# Designing a minibinder against an Aliidiomarina histidine kinase

The target is a histidine kinase from Aliidiomarina, possibly a single domain of it.

Target sequence: MNSRNNQAIDWDLINQYRTLLGHDGLNDSIAMLQRVMPDYVVELKAAVVARDERTTRSQAHKIKGSCRSLGLMRVGEVMAWLEKEQWQWQEVDETVAAWPAQFEQDSALLTQG

Starting binder sequence: MSALEQLQKLRARFLAFFAHLFEGIVGGSSSNEEDLRRLFRMFRRWNRAFDEEEERIRREERR

All structures and all shifts in binding described here come from computation, and none has been checked by experiment.

## Step 1: I25D and W46F

Problem. How does the starting binder respond to I25D in helix 1 together with W46F in helix 2?

Solution. Computed binding goes down, and both substitutions are dropped. Aspartate loses the isoleucine's nonpolar contact with target V36. Phenylalanine still meets target L21 and picks up G25, but gives up the tryptophan's contact with target Y17 and, lacking a ring NH, its hydrogen bond to target S29. Either substitution could be responsible.

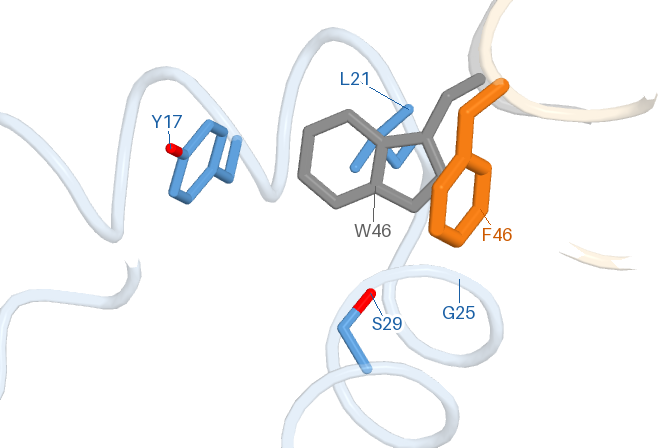
W46F near target Y17, L21, G25 and S29, with the old side chain gray, the new one orange and target residues blue. The close-ups each come from a single predicted structure, whose polar contacts are dashed; some don't hold up in repeat predictions, and the text doesn't count them.

## Step 2: R13T and H20Y

Problem. What follows from making R13T and H20Y, both in helix 1?

Solution. Computed binding goes up, giving a new best design so far. Threonine gives up the arginine's salt bridge to target D10, but stays against target L13 and adds S69. Tyrosine preserves the backbone hydrogen bond to target Y40 and the contacts with G65 and S66, while its larger ring also reaches target K62. The added packing may outweigh the lost charge pair, though neither substitution is tested alone.

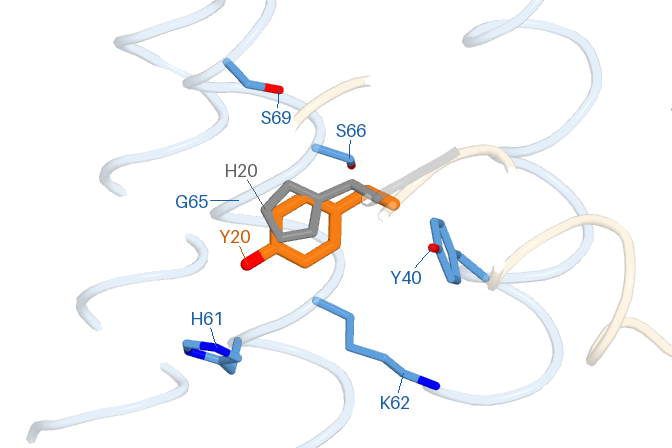
H20Y with target Y40, H61, K62, G65, S66 and S69.

## Step 3: E34A

Problem. Does removing a negative charge from helix 2 with E34A matter?

Solution. The substitution is predicted to be harmless, but brings no gain and is not kept. Neither glutamate nor alanine makes lasting contact with the target.

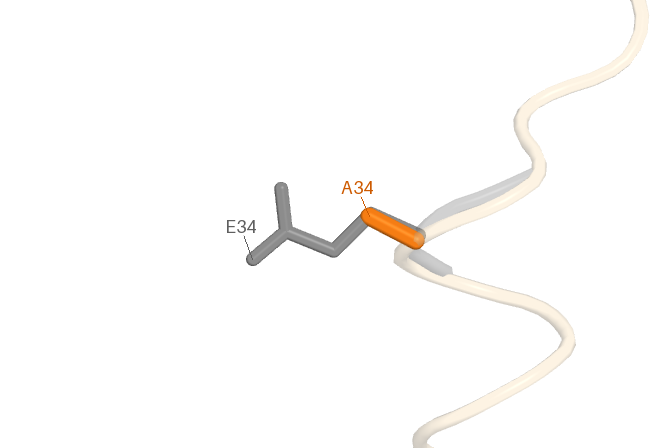
E34A, with no target residue near enough to draw.

## Step 4: L21M

Problem. What does L21M, an exchange of nonpolar side chains in binder helix 1, do?

Solution. It is predicted to be helpful and joins the best design so far. Both residues lie against target M32, L33 and V36, so the contacts alone do not explain the gain. Flexible, unbranched methionine may fit this hydrophobic patch more closely.

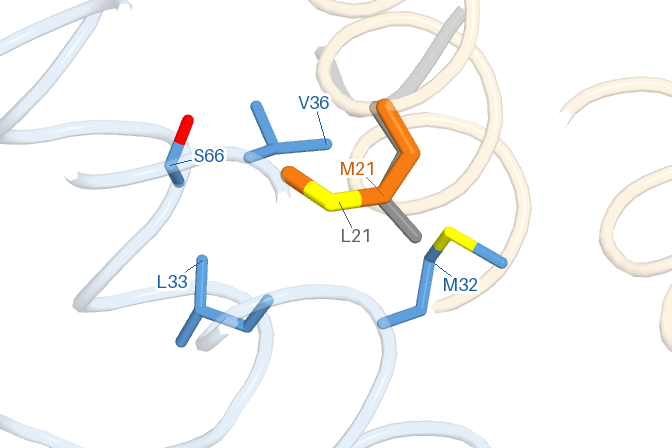
Binder L21M beside target M32, L33, V36 and S66.

## Step 5: M42Q

Problem. How does the design fare when M42Q places an amide in helix 2?

Solution. Computed binding holds about level, so methionine stays. Its contact with target S29 gives way to a hydrogen bond from glutamine, which also touches target D28 and bonds to its backbone. These bonds may only repay the cost of taking the amide out of water.

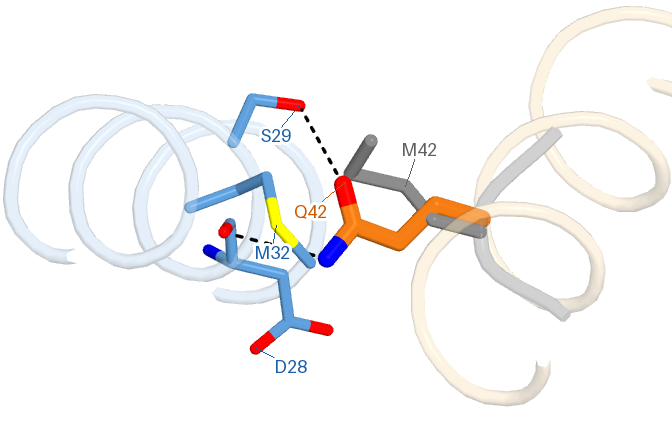
M42Q with target D28, S29 and M32.

## Step 6: L10K and F17M

Problem. What is the effect of pairing L10K with F17M in helix 1?

Solution. Computed binding goes down sharply, and the pair is discarded. Leucine rests against target Q16 and Y17, whereas lysine keeps the Y17 contact and hydrogen-bonds to Q16. At binder position 17, methionine retains target L70 but trades S29 for S69. Nearby, binder T13 loses target L13, and binder Y20 loses target G65 and S66. Removing the rigid ring or adding the charge may unsettle the helix's fit, but their effects cannot be separated.

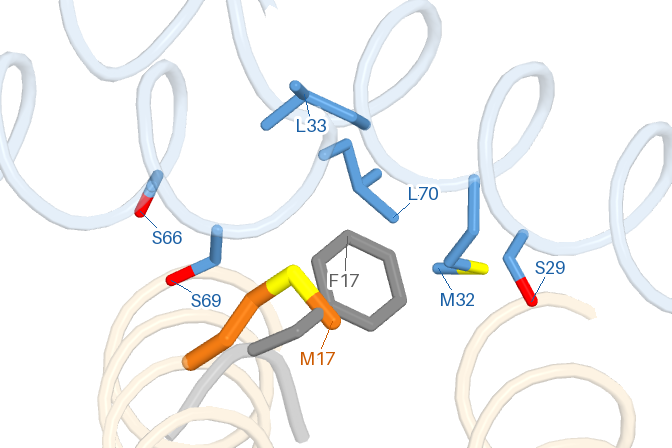
F17M among target S29, M32, L33, S66, S69 and L70.

## Step 7: G28S

Problem. Does G28S, in the loop between the binder's helices, make a difference?

Solution. The prediction is essentially unchanged, and glycine remains. Serine turns a glancing contact with target D39 into a hydrogen bond. Water probably competes for such a bond at a loop, leaving little net benefit.

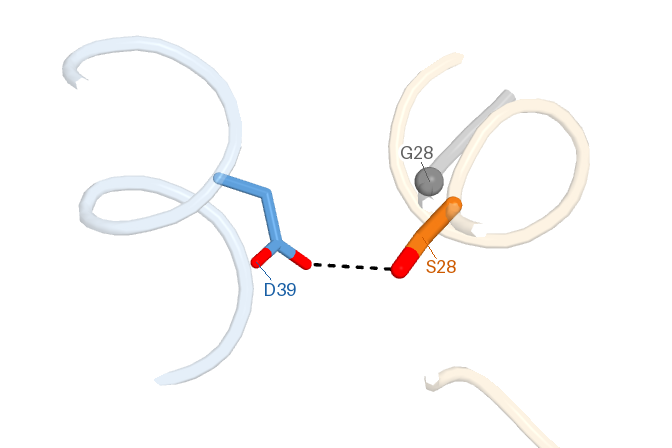
G28S next to target D39.

## Step 8: L10F

Problem. What happens when L10F puts an aromatic ring early in helix 1?

Solution. It is predicted to be harmless, no more, and is not adopted. Phenylalanine keeps the leucine's contacts with target Q16 and Y17 and extends to L13 and L20. Leucine apparently already supplies the useful nonpolar surface here.

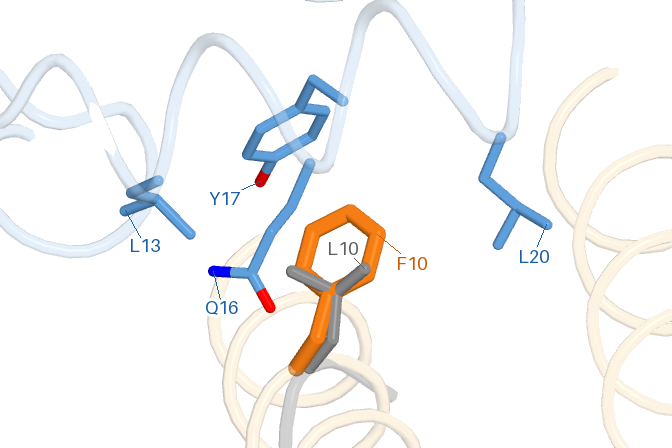
L10F with target L13, Q16, Y17 and L20.

## Step 9: E23R

Problem. How does the charge reversal E23R in helix 1 affect the design?

Solution. Computed binding hardly moves, and glutamate is retained. Arginine loses the salt bridge and packing with target K62 and only grazes target Y40. That charge pair therefore seems to contribute little.

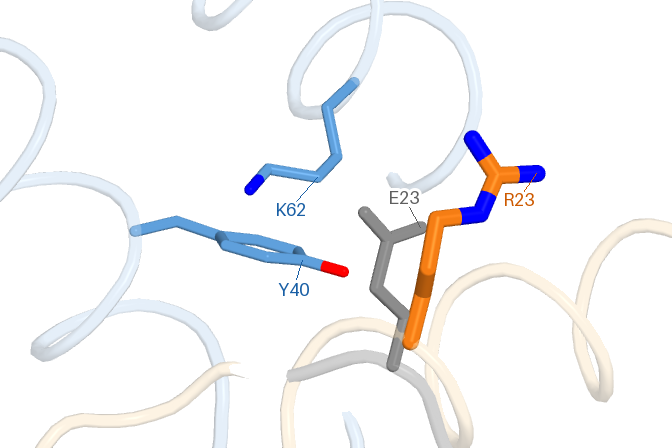
E23R near target Y40 and K62.

## Step 10: G24M

Problem. What comes of G24M, which adds a long side chain late in helix 1?

Solution. Computed binding goes up, and the substitution enters the best design so far. Glycine offers just a backbone hydrogen bond to target Y40, while methionine nestles among target V36, M37, Y40 and K62. It probably fills a vacant, largely nonpolar space, and may also steady the helix.

Other contacts shift too. Binder Y20 swaps its backbone bond to target Y40 for a hydrogen bond to H61, binder F17 reaches target S66, and binder S29 meets target E43. The salt bridge from binder E23 to target K62 disappears, as does the contact of binder L39 with target M32.

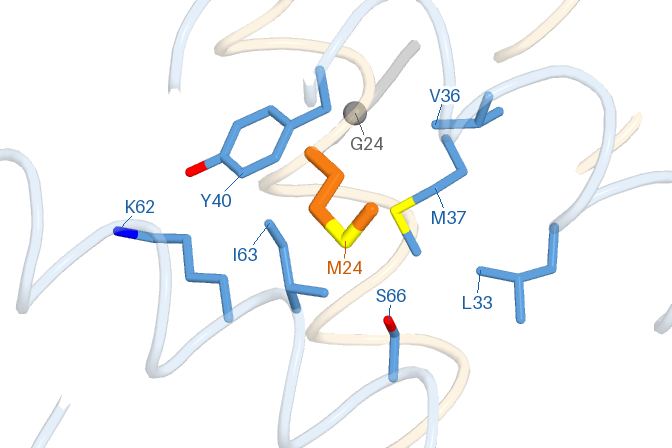
G24M among target L33, V36, M37, Y40, K62, I63 and S66.

## Step 11: M21K

Problem. What does M21K, which brings a positive charge into helix 1, do?

Solution. It is predicted to be very harmful, so methionine stays. With lysine, the binder cannot be placed reliably on the target, leaving its contacts unknown. The likely cause is the cost of burying a charge against target M32, L33 and V36, where methionine sits.

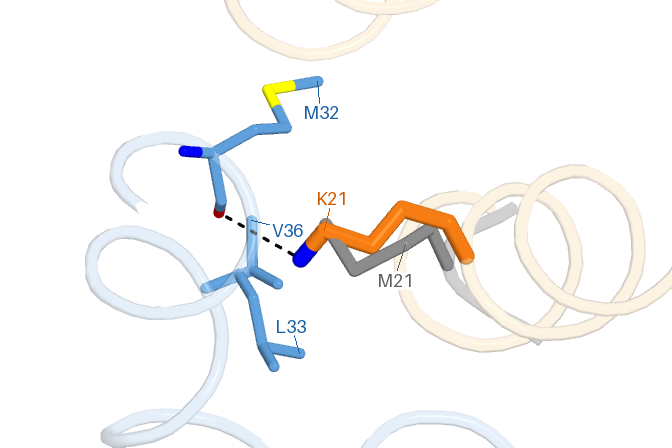
M21K with target M32, L33 and V36.

## Step 12: D35E

Problem. Does lengthening an acidic side chain in helix 2 with D35E change anything?

Solution. Computed binding stays much the same, and aspartate is kept. Both acids form a salt bridge with target R35, while the side chain's packing moves from target M32 to V36. Contacts gained and lost elsewhere, mostly at target M32, appear to balance out.

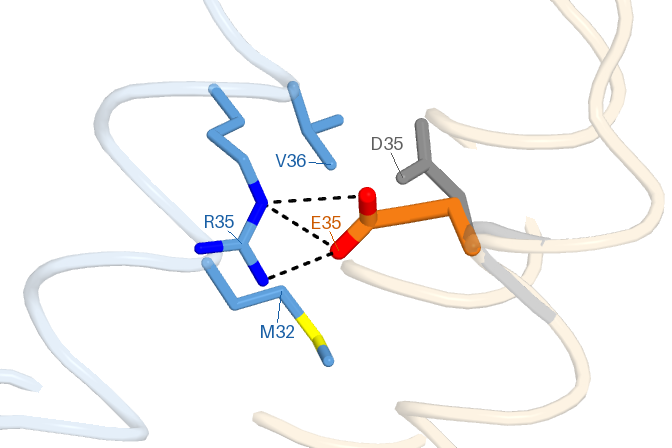
D35E beside target M32, R35 and V36.

## Step 13: S31L

Problem. How does the design respond to S31L in the connecting loop?

Solution. The substitution is predicted to be neutral and is left out. Neither residue holds a contact with the target. Binder L39 regains target M32, to no evident effect.

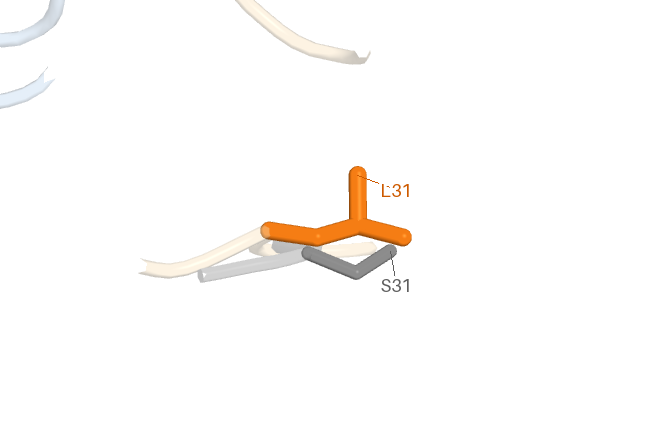
S31L, with no target residue within drawing distance.

## Step 14: M42Q

Problem. What does M42Q do now that the binder carries M24?

Solution. Once again computed binding is about level, and methionine remains. Glutamine replaces simple packing against target S29 with the same hydrogen bonds to S29 and the D28 backbone seen in step 5.

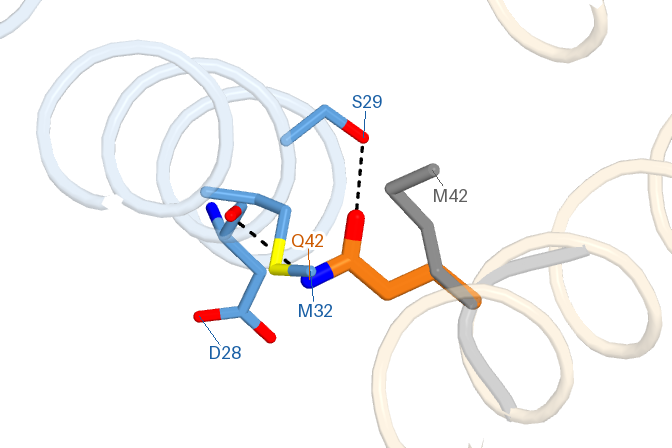
M42Q alongside target D28, S29 and M32.

## Step 15: M42Q and E60A

Problem. What if M42Q is combined with E60A, near the end of helix 2?

Solution. The pair is predicted to be harmless but offers no advantage, and is set aside. Glutamine repeats its bonds to target D28 and S29 and also touches M32. Binder position 60 has no stable target partner as either residue.

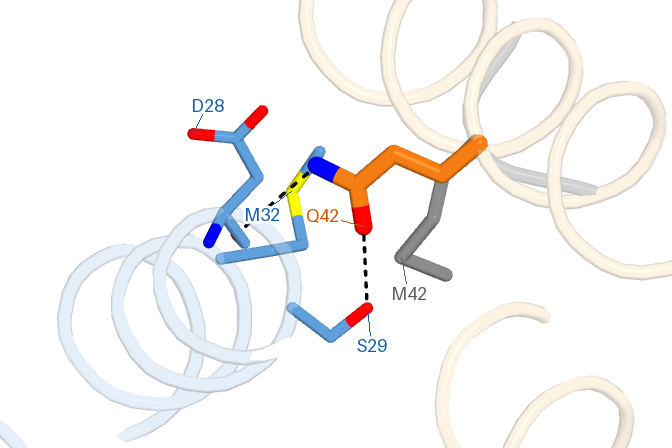
M42Q shown with target D28, S29 and M32.

## Step 16: S2T and I25V

Problem. What results from S2T at the binder's N-terminal end plus I25V in helix 1?

Solution. There is little change in computed binding, and neither is carried forward. Position 2 does not engage the target before or after. Valine, though smaller than isoleucine, maintains the nonpolar contact with target V36, which seems sufficient.

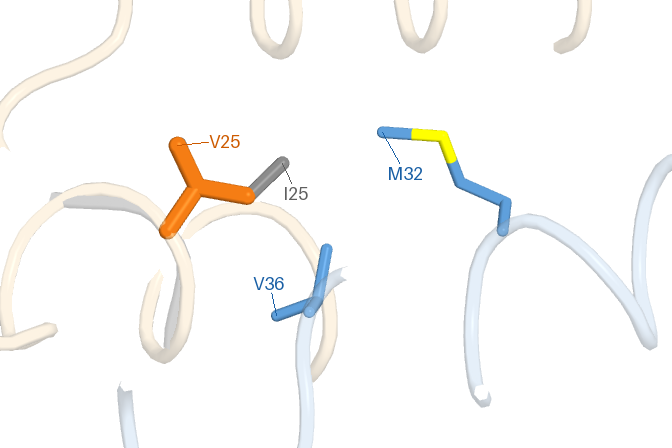
I25V near target M32 and V36.

## Step 17: L10A and M24Q

Problem. How do L10A and M24Q, both in helix 1, fare together?

Solution. Computed binding goes down, and both are rejected. Alanine still touches target Q16 but no longer reaches Y17. Glutamine keeps target V36 and Y40 and hydrogen-bonds to E43, yet loses M37 and K62. Binder Y20 also reverts from bonding target H61 to its backbone bond with Y40, and binder F17 loses target S66. Reduced nonpolar packing at either substituted site could explain the decline.

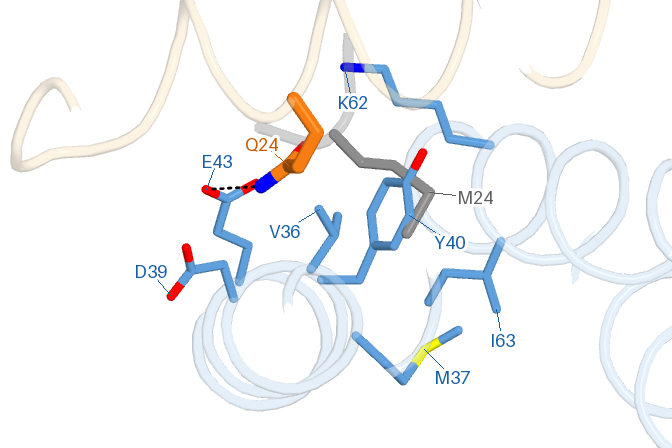
M24Q among target V36, M37, Y40, E43 and K62.

## The final design and what the target wants

The best design overall is that of step 10, carrying R13T, H20Y, L21M and G24M. Its predicted binding is far better than that of the starting binder, and its interface is modelled with confidence.

Final binder sequence: MSALEQLQKLRATFLAFFAYMFEMIVGGSSSNEEDLRRLFRMFRRWNRAFDEEEERIRREERR

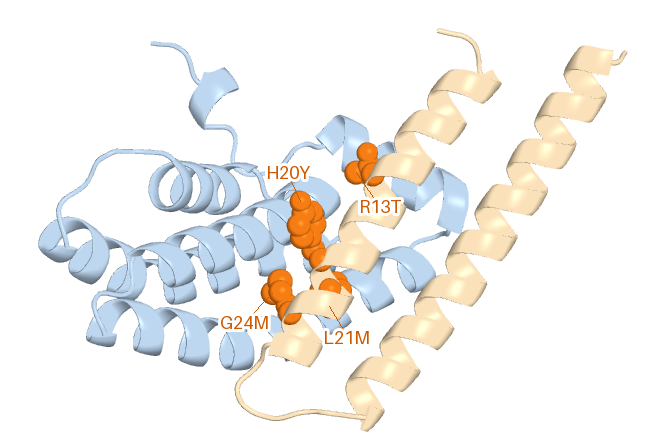
The whole final complex, with the target pale blue, the binder pale orange and side chains that differ from the start as orange spheres.

The predictions favor a largely nonpolar face on binder helix 1. The clearest preferences are methionine at position 21, against target M32, L33 and V36, and methionine at 24, against target V36, M37, Y40 and K62. Binder T13 and Y20 are favored as a pair, with the tyrosine lying along target K62, G65 and S66 and bonding to H61.

Around this core, the predictions support keeping aromatic residues at binder positions 17 and 46, leucine or phenylalanine at 10, and isoleucine or valine at 25. This advice is less certain, because the computed losses at these sites all come from paired substitutions. In helix 2, binder A49, F50 and E53 cover target L20, and binder R45 pairs with target D28, but none of these is varied.

The main thing to avoid is a charge like lysine's at binder position 21, and probably also charged, polar or much smaller replacements at 10, 24 and 25. Extra hydrogen bonds from 28 or 42, charge reversal at 23, a longer acid at 35 and substitutions away from the interface leave computed binding about where it is.